# Fitting a helical minibinder to a RES domain-containing protein

The target was a RES domain-containing protein: MAIIYQASNFGDADLRVALVERGMADLLVHRVAARGLAHGDALWYSTRHREDASVRVFFVSPGMAQLKIFFVPNQDEAGWQRPRPPAIHLR

The starting design was a 75-residue minibinder: QQQEEEEDQLSDAEMLRLPEENILSTGGLSRAELERQVRVFEKQARVLGADDVAPELIRRIRRAIAAASASHQHQ

Co-folded model of the target and the binder:
């Protein structure tokens, strides 16, 4: 499950992420309302609690990011736009 | 009781504010890069249904753009 904690600094994060235009995104993400719905890589539940998170992300500019995302309104739109890099783990 | 469950997740507005703060506090972005980020945040706020907070977030970025431009005019 992709349970995401948004870190306040780089040292507290596992992954640098940037918000970009849809056409530039590696992953289209849909936000879900409950932890049990956050299946796979593209359905995210954003927790306030670091200890519950599967991954801690730090948002940065696109030039510094390991993963570029765009949030989408429908689950059907969510998914990888390129092959998932092996080093990136959201679960 | 149900209200406590919803406080566990960041709202759409709270989620968008952190990337904006990180980008503005880091500095070093050109005017063109900041303007691109404004467009991204505007689209994302609309998609997420956070349209009521988007003008505030965009205004803060535009203030940063103006401040950067003013600094270059004072050589």
């Amino acid at each position: 499950m992709a349970i995401i904690y948004q870190a306040s600094n780089f040292g507290d994060a596992d992954l640098r992420v940037a918000l970009v235009e849809r056409g530039m995104a590696d992953l289209l993400v849909h936000r879900v309302a409950a932890r049990g719905l956050a299946h796979g890589d593209a359905l995210w539940y954003s927790t306030r609690h670091r200890e519950d998170a599967s991954v801690r992300v730090f948002f940065v500019s696109p030039g510094m990011a390991q993963l570029k995302i765009f949030f989408v309104p429908n689950q059907d739109e969510a998914g990888w736009q390129r092959p998932r890099p092996p080093a990136i783990h959201l679960r | 009781q149900q209200q406590e469950e919803e406080e566990d997740q960041l709202s759409d507005a709270e989620m968008l504010r952190l990337p904006e703060e990180n980008i503005l506090s880091t500095g070093g972005l050109s005017r063109a890069e900041l303007e691109r980020q404004v467009r991204v945040f505007e689209k994302q706020a609309r998609v997420l249904g956070a349209d009521d907070v988007a003008p505030e977030l965009i205004r803060r970025i535009r203030r940063a753009i103006a401040a950067a431009s003013a600094s270059h005019q004072h050589q």

The site combined a polar patch, around the target's Arg31, Arg35 and Arg48, with a more hydrophobic surface that included its Leu19, Phe58, Phe59, Phe70 and Phe71. The binder's first helix and following loop lay along the polar patch, its second helix ran toward target Phe59, and its third crossed target Leu19 and Phe71. All structures and binding outcomes here were computer predictions, with nothing measured in a lab.

## The first loop and its flanking helices

Leu10Asn + Leu16Tyr + Gln37Arg was predicted to bind far worse than the starting design. In the binder's first loop, Leu10 had rested against target Gln6 and Arg48, while its backbone hydrogen-bonded to target Arg31 and Ser46. Binder Leu16 and Gln37 had only grazed the target. The mutant could not be placed reliably, so its contacts offered no explanation, and no single change could be blamed.

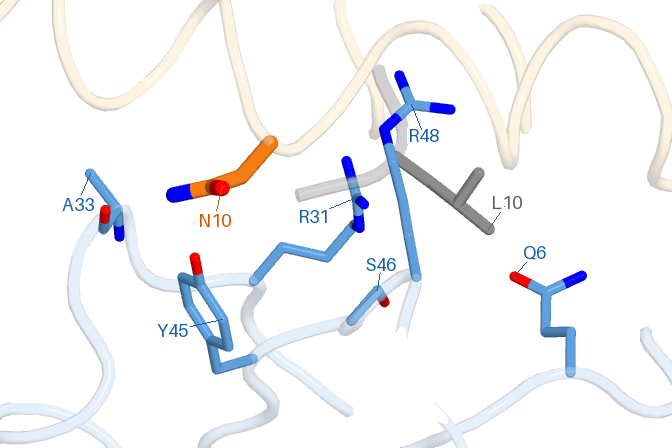
Leu10Asn laid onto the earlier pose near target Gln6, Arg31, Ser46 and Arg48, with the old side chain gray, the new one orange and target residues blue. Each close-up shows one of several predicted models, with close polar atoms joined by dashes; only those that persist from model to model count as bonds in the text.

Glu5Arg + Asp8Pro + Asn22Gln left predicted binding about the same, and the starting design remained the running best. Binder Asp8 had formed a salt bridge with target Arg35 and hydrogen bonds with target Tyr45 and His49, all of which proline gave up. Binder Gln22 kept the hydrogen bond to the target's Phe59 backbone and added one to its Ala7 backbone, while binder Arg5 found no lasting partner. Gains and losses may have canceled.

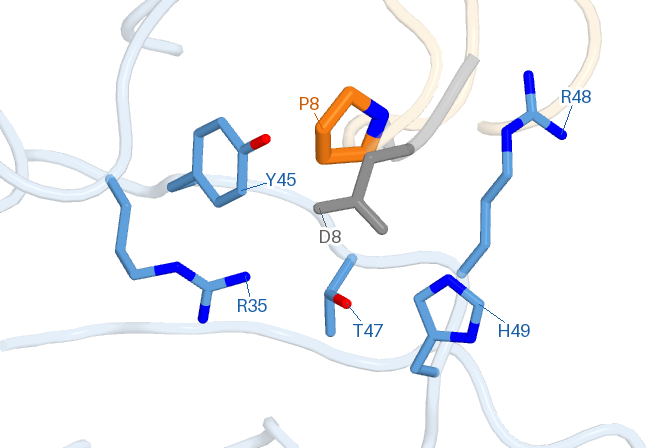
Asp8Pro beside target Arg35, Tyr45, Arg48 and His49.

Gln9Asn was computed to be neutral. Binder Gln9 had reached the backbone of target Val32 and Ser46. The shorter asparagine lost those hydrogen bonds but stayed against target Tyr45, and binder Leu10 picked up packing on target Ser46, perhaps in compensation.

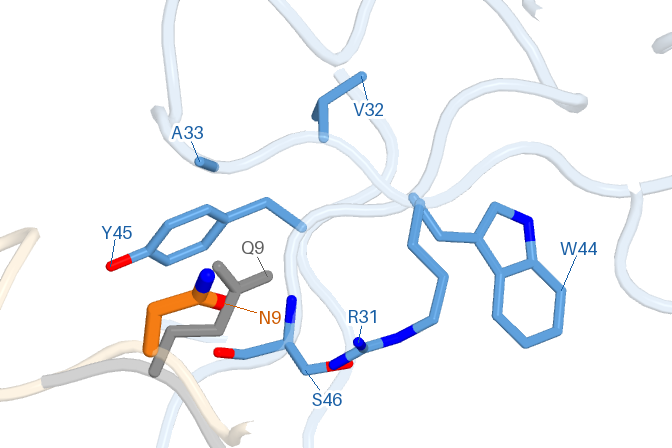
Gln9Asn near target Val32, Tyr45 and Ser46.

Predicted binding hardly moved with Leu10Met. Methionine no longer leaned on target Arg48, but it preserved the packing on target Gln6 and the backbone bonds to target Arg31 and Ser46. A flexible hydrophobic side chain apparently served as well as a branched one.

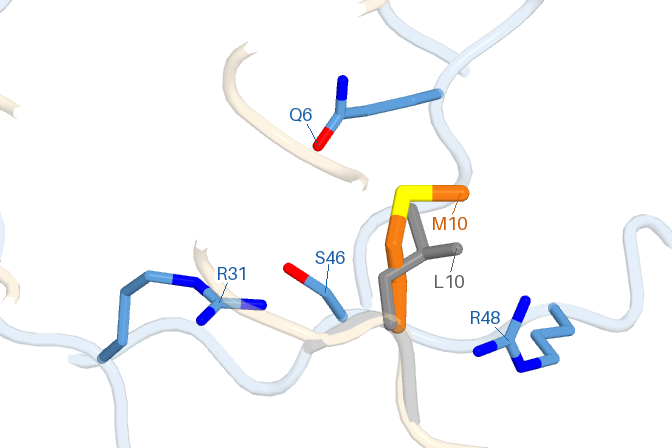
Leu10Met among target Gln6, Arg31, Ser46 and Arg48.

Asp8Gln was predicted to bind about as well as the running best. Glutamine retained only a backbone hydrogen bond to target Arg48. The aspartate had also sat near target Asp52, so relief from like-charge repulsion may have offset losing the salt bridge to target Arg35.

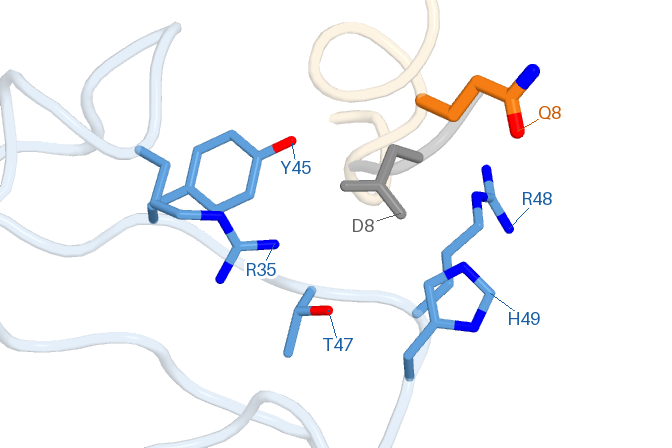
Asp8Gln near target Arg35, Tyr45, Arg48 and His49.

## Along the second and third helices, and back to the polar patch

Ile23Val made no real difference to predicted binding. In the binder's second helix, isoleucine had packed on target Val60, whereas valine, a carbon smaller, only brushed that residue and target Ser61. The snugger contact seemed to add little.

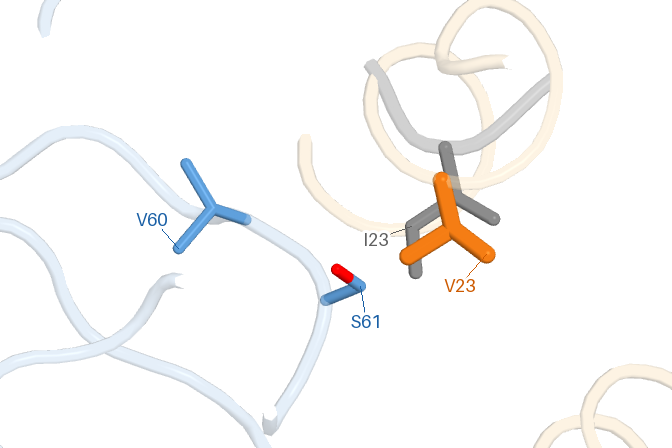
Ile23Val beside target Val60 and Ser61.

Leu10Tyr came out even in computed binding. The ring lay against target Gln6, Ser46 and Arg48, and the backbone bond to target Arg31 survived, though the one to target Ser46 did not. This loop position evidently had room for an aromatic group without profiting from it.

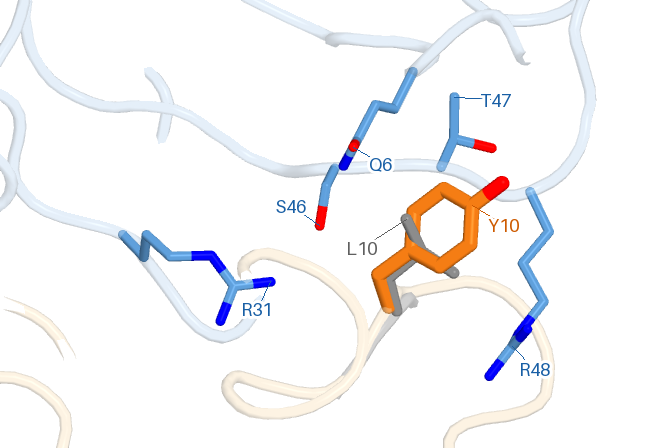
Leu10Tyr among target Gln6, Arg31, Ser46 and Arg48.

For Lys43Arg, the prediction was essentially unchanged. In the binder's third helix, lysine had skimmed target Glu21 and Phe70. Arginine settled against that phenylalanine, a pairing that suits its flat, charged tip, but the extra contact brought no clear benefit.

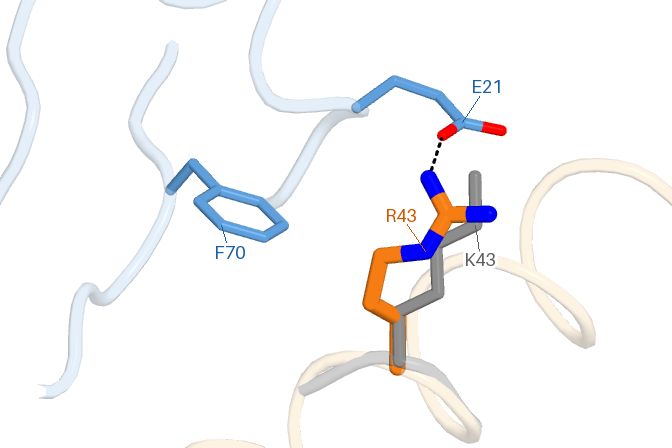
Lys43Arg near target Glu21 and Phe70.

Asp8Val was computed to be neither favorable nor unfavorable. Valine could not make the aspartate's polar side-chain contacts, and only a backbone bond to target Arg48 remained. Neighboring binder Glu7 took over the salt bridge with target Arg35, suggesting that this acidic stretch had a spare partner to offer.

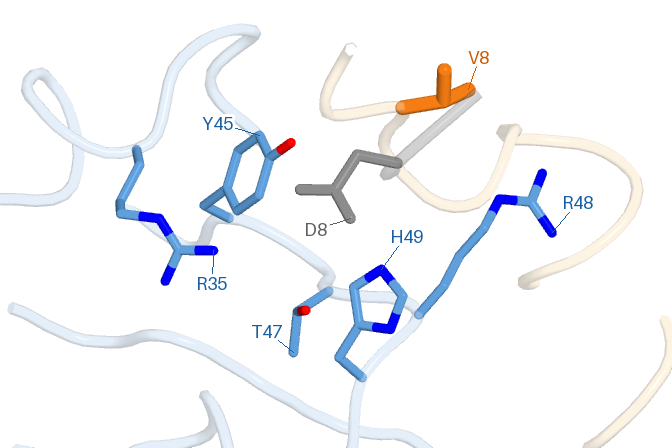
Asp8Val near target Arg35, Tyr45, Arg48 and His49.

## The second helix against target Phe59

Pro19Tyr was predicted to bind better, and it became the running best. Like the proline, binder Tyr19 packed on target Leu19 and Phe59, while the first loop shed some contacts with target Ser46 and Arg48. The contacts therefore did not explain the gain. Proline lacks the backbone NH that helices use for hydrogen bonding, so replacing it may have eased the second helix into a better shape.

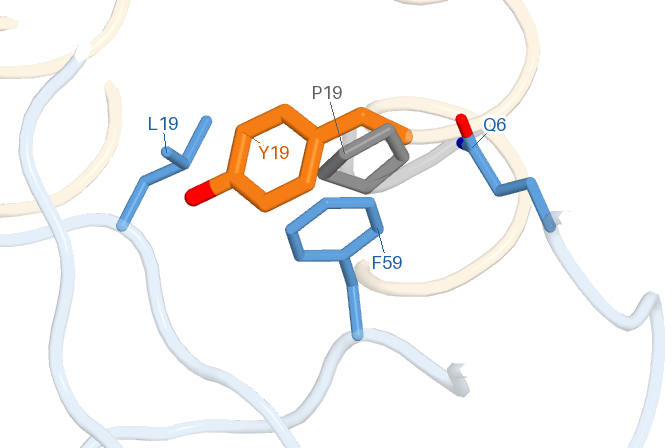
Pro19Tyr on the binder, facing target Gln6, Leu19 and Phe59.

Tyr19Ala was computed to be more favorable still and was carried forward. Alanine gave up contact with target Leu19 but kept target Phe59, and binder Asn22 and Ile23 now packed on that ring too. Binder Leu10 also regained its contact with target Arg48. The tyrosine's bulk was thus unnecessary, and a small, helix-friendly residue probably let its neighbors draw closer.

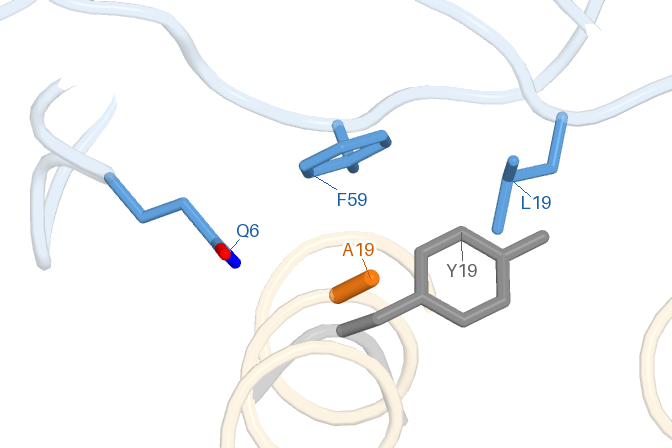
Tyr19Ala on the binder, facing target Gln6, Leu19 and Phe59.

## The margins of the polar patch

Glu5Val had no appreciable effect on predicted binding relative to the Ala19 design. Neither side chain held a stable contact with the target from this spot in the first helix. Binder Asp8 lost its hydrogen bond to target His49, at no apparent cost.

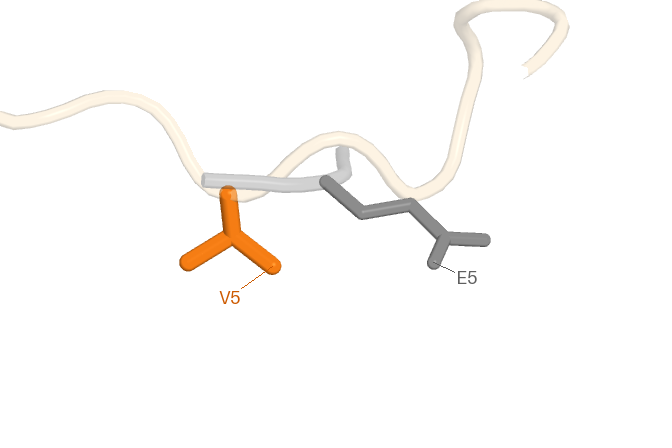
Glu5Val, with the old binder laid onto the new pose and no target residue close enough to draw.

Ser11Thr was predicted to bind much like the running best. Both small hydroxyl residues made only glancing contact with target Arg31 and Arg48, so the added methyl group presumably had little to press against.

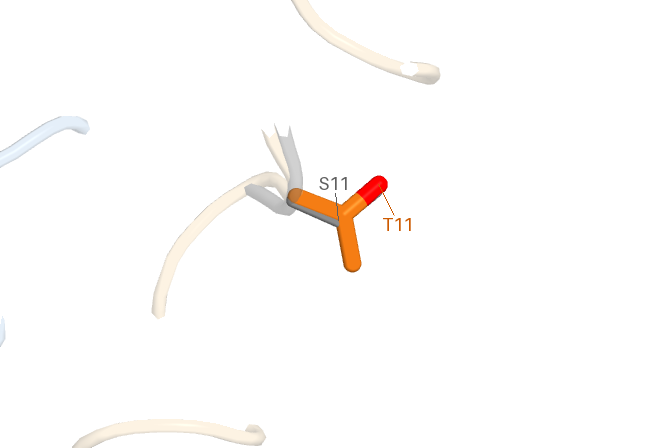
Ser11Thr, with no target residue near enough to be drawn.

## The surface around target Leu19 and Phe58

Ala19Arg was predicted to bind worse, so alanine stayed. Arginine reached target Leu19 as well as Phe59, and new contacts appeared elsewhere, including a hydrogen bond from binder Asn22 to target Gln6. However, binder Gln37 and Phe41, both in the third helix, lost their hold on target Leu19. A long, charged side chain probably suited this hydrophobic spot poorly and crowded out its neighbors.

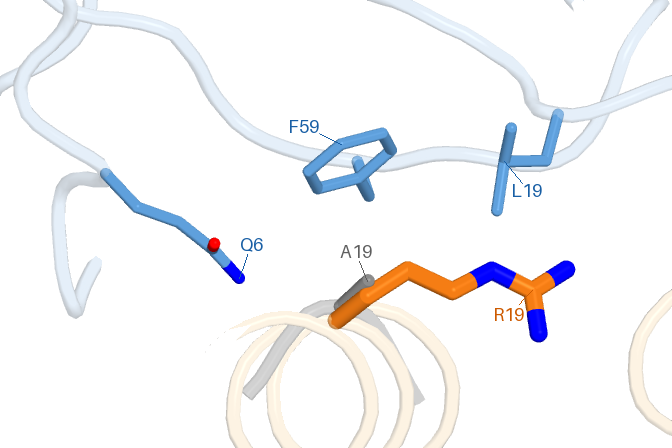
Ala19Arg on the binder, facing target Gln6, Leu19 and Phe59.

Glu6Asp + Asp8Glu + Val47Ile was computed to be neutral overall. Binder position 6 stayed clear of the target, and binder Ile47 covered target Phe70, Val72 and Pro73 just as valine had. Despite keeping the charge, binder Glu8 lost the salt bridge to target Arg35 and retained only a backbone bond to target Arg48, another hint that the aspartate's network was dispensable.

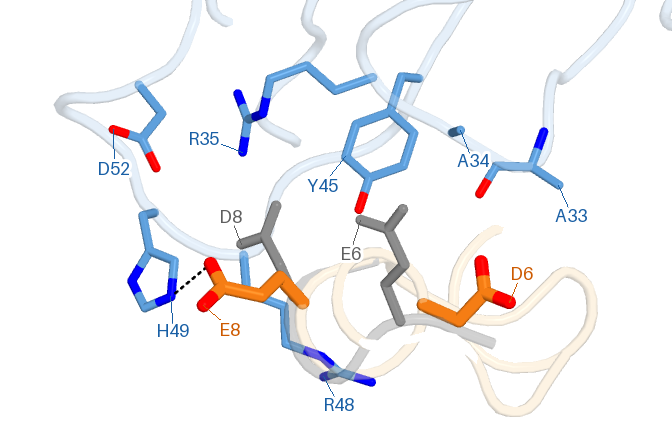
Asp8Glu and Glu6Asp, shown with target Arg35, Tyr45, Arg48, His49 and Asp52.

With Thr26Val, predicted binding stayed level. Exchanging a hydroxyl for a methyl group in the second helix preserved the packing on target Phe58 and added contact with target Met64. Valine suited these hydrophobic partners chemically, but the mutant did not displace the running best.

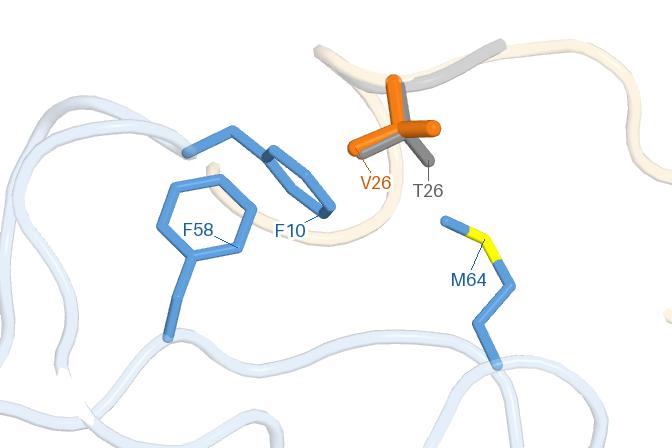
Thr26Val near target Phe10, Phe58 and Met64.

## Beside target Arg31 and Ser61

Glu4Asn + Asp12Asn + Leu29Ile was predicted to bind better and became the running best. Binder position 4 had no settled contact before or after. Binder Asn12 replaced a salt bridge to target Arg31 with a hydrogen bond, and in the second loop, binder Ile29 packed on target Ser61, which leucine had only grazed. Binder Ile23 also gained a backbone hydrogen bond to target Phe59. A closer fit or the loss of negative charge might have helped, but no mutant tested these changes separately.

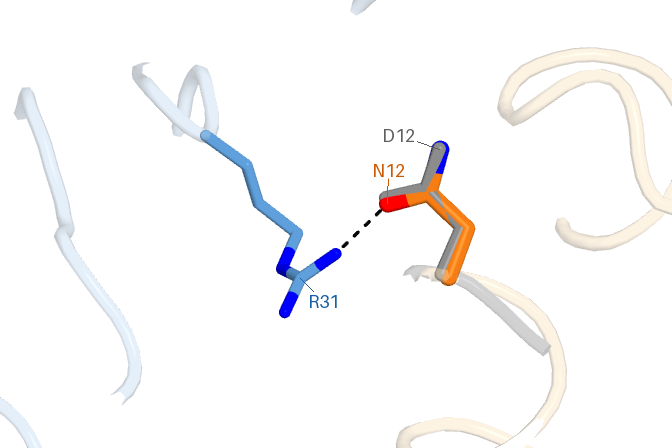
Asp12Asn beside target Arg31.

## The interface as a whole

The best design overall carried Glu4Asn + Asp12Asn + Pro19Ala + Leu29Ile. It was predicted to bind far better than the starting design, with a confidently modeled interface.

Its sequence was: QQQNEEEDQLSNAEMLRLAEENILSTGGISRAELERQVRVFEKQARVLGADDVAPELIRRIRRAIAAASASHQHQ

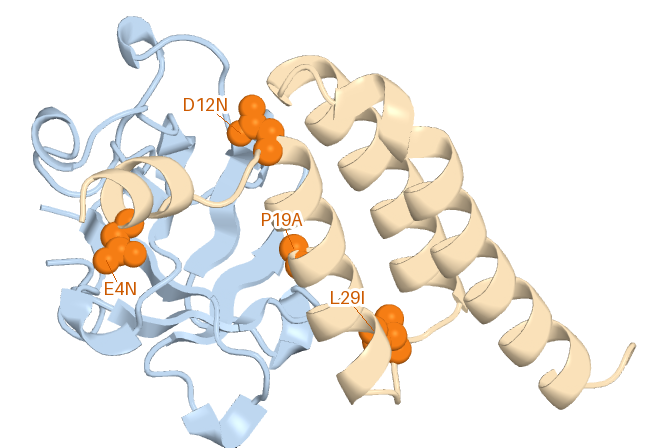
The whole final complex, with the target pale blue, the binder pale orange and the side chains that differ from the start as orange spheres.

The predictions favored a second helix seated closely on target Phe58 and Phe59, using binder positions 19, 22, 23 and 26. The clearest preference was for small, helix-friendly alanine at binder position 19, where proline, bulky tyrosine and charged arginine all did less well. Around it, an amide at binder position 22 bonded to the target's backbone, and branched side chains suited positions 23 and 26.

In the third helix, binder Val40 and Phe41 covered target Leu19, while binder Gln44, Val47 and Leu48 met the stretch from target Phe70 to Pro73. Most were never varied, so the case for hydrophobic side chains here, plus the hydrogen-bonding glutamine, rested on modeled contacts alone.

At the polar patch, binder positions 7 to 10 supplied backbone hydrogen bonds while tolerating varied side chains, with leucine, methionine and tyrosine all acceptable at position 10. Salt bridges from binder positions 8 and 12 appeared optional, and Asn4, Asn12 and Ile29 were favored only as a set. The predictions argued mainly against proline or bulk at binder position 19, and against the combination Leu10Asn + Leu16Tyr + Gln37Arg.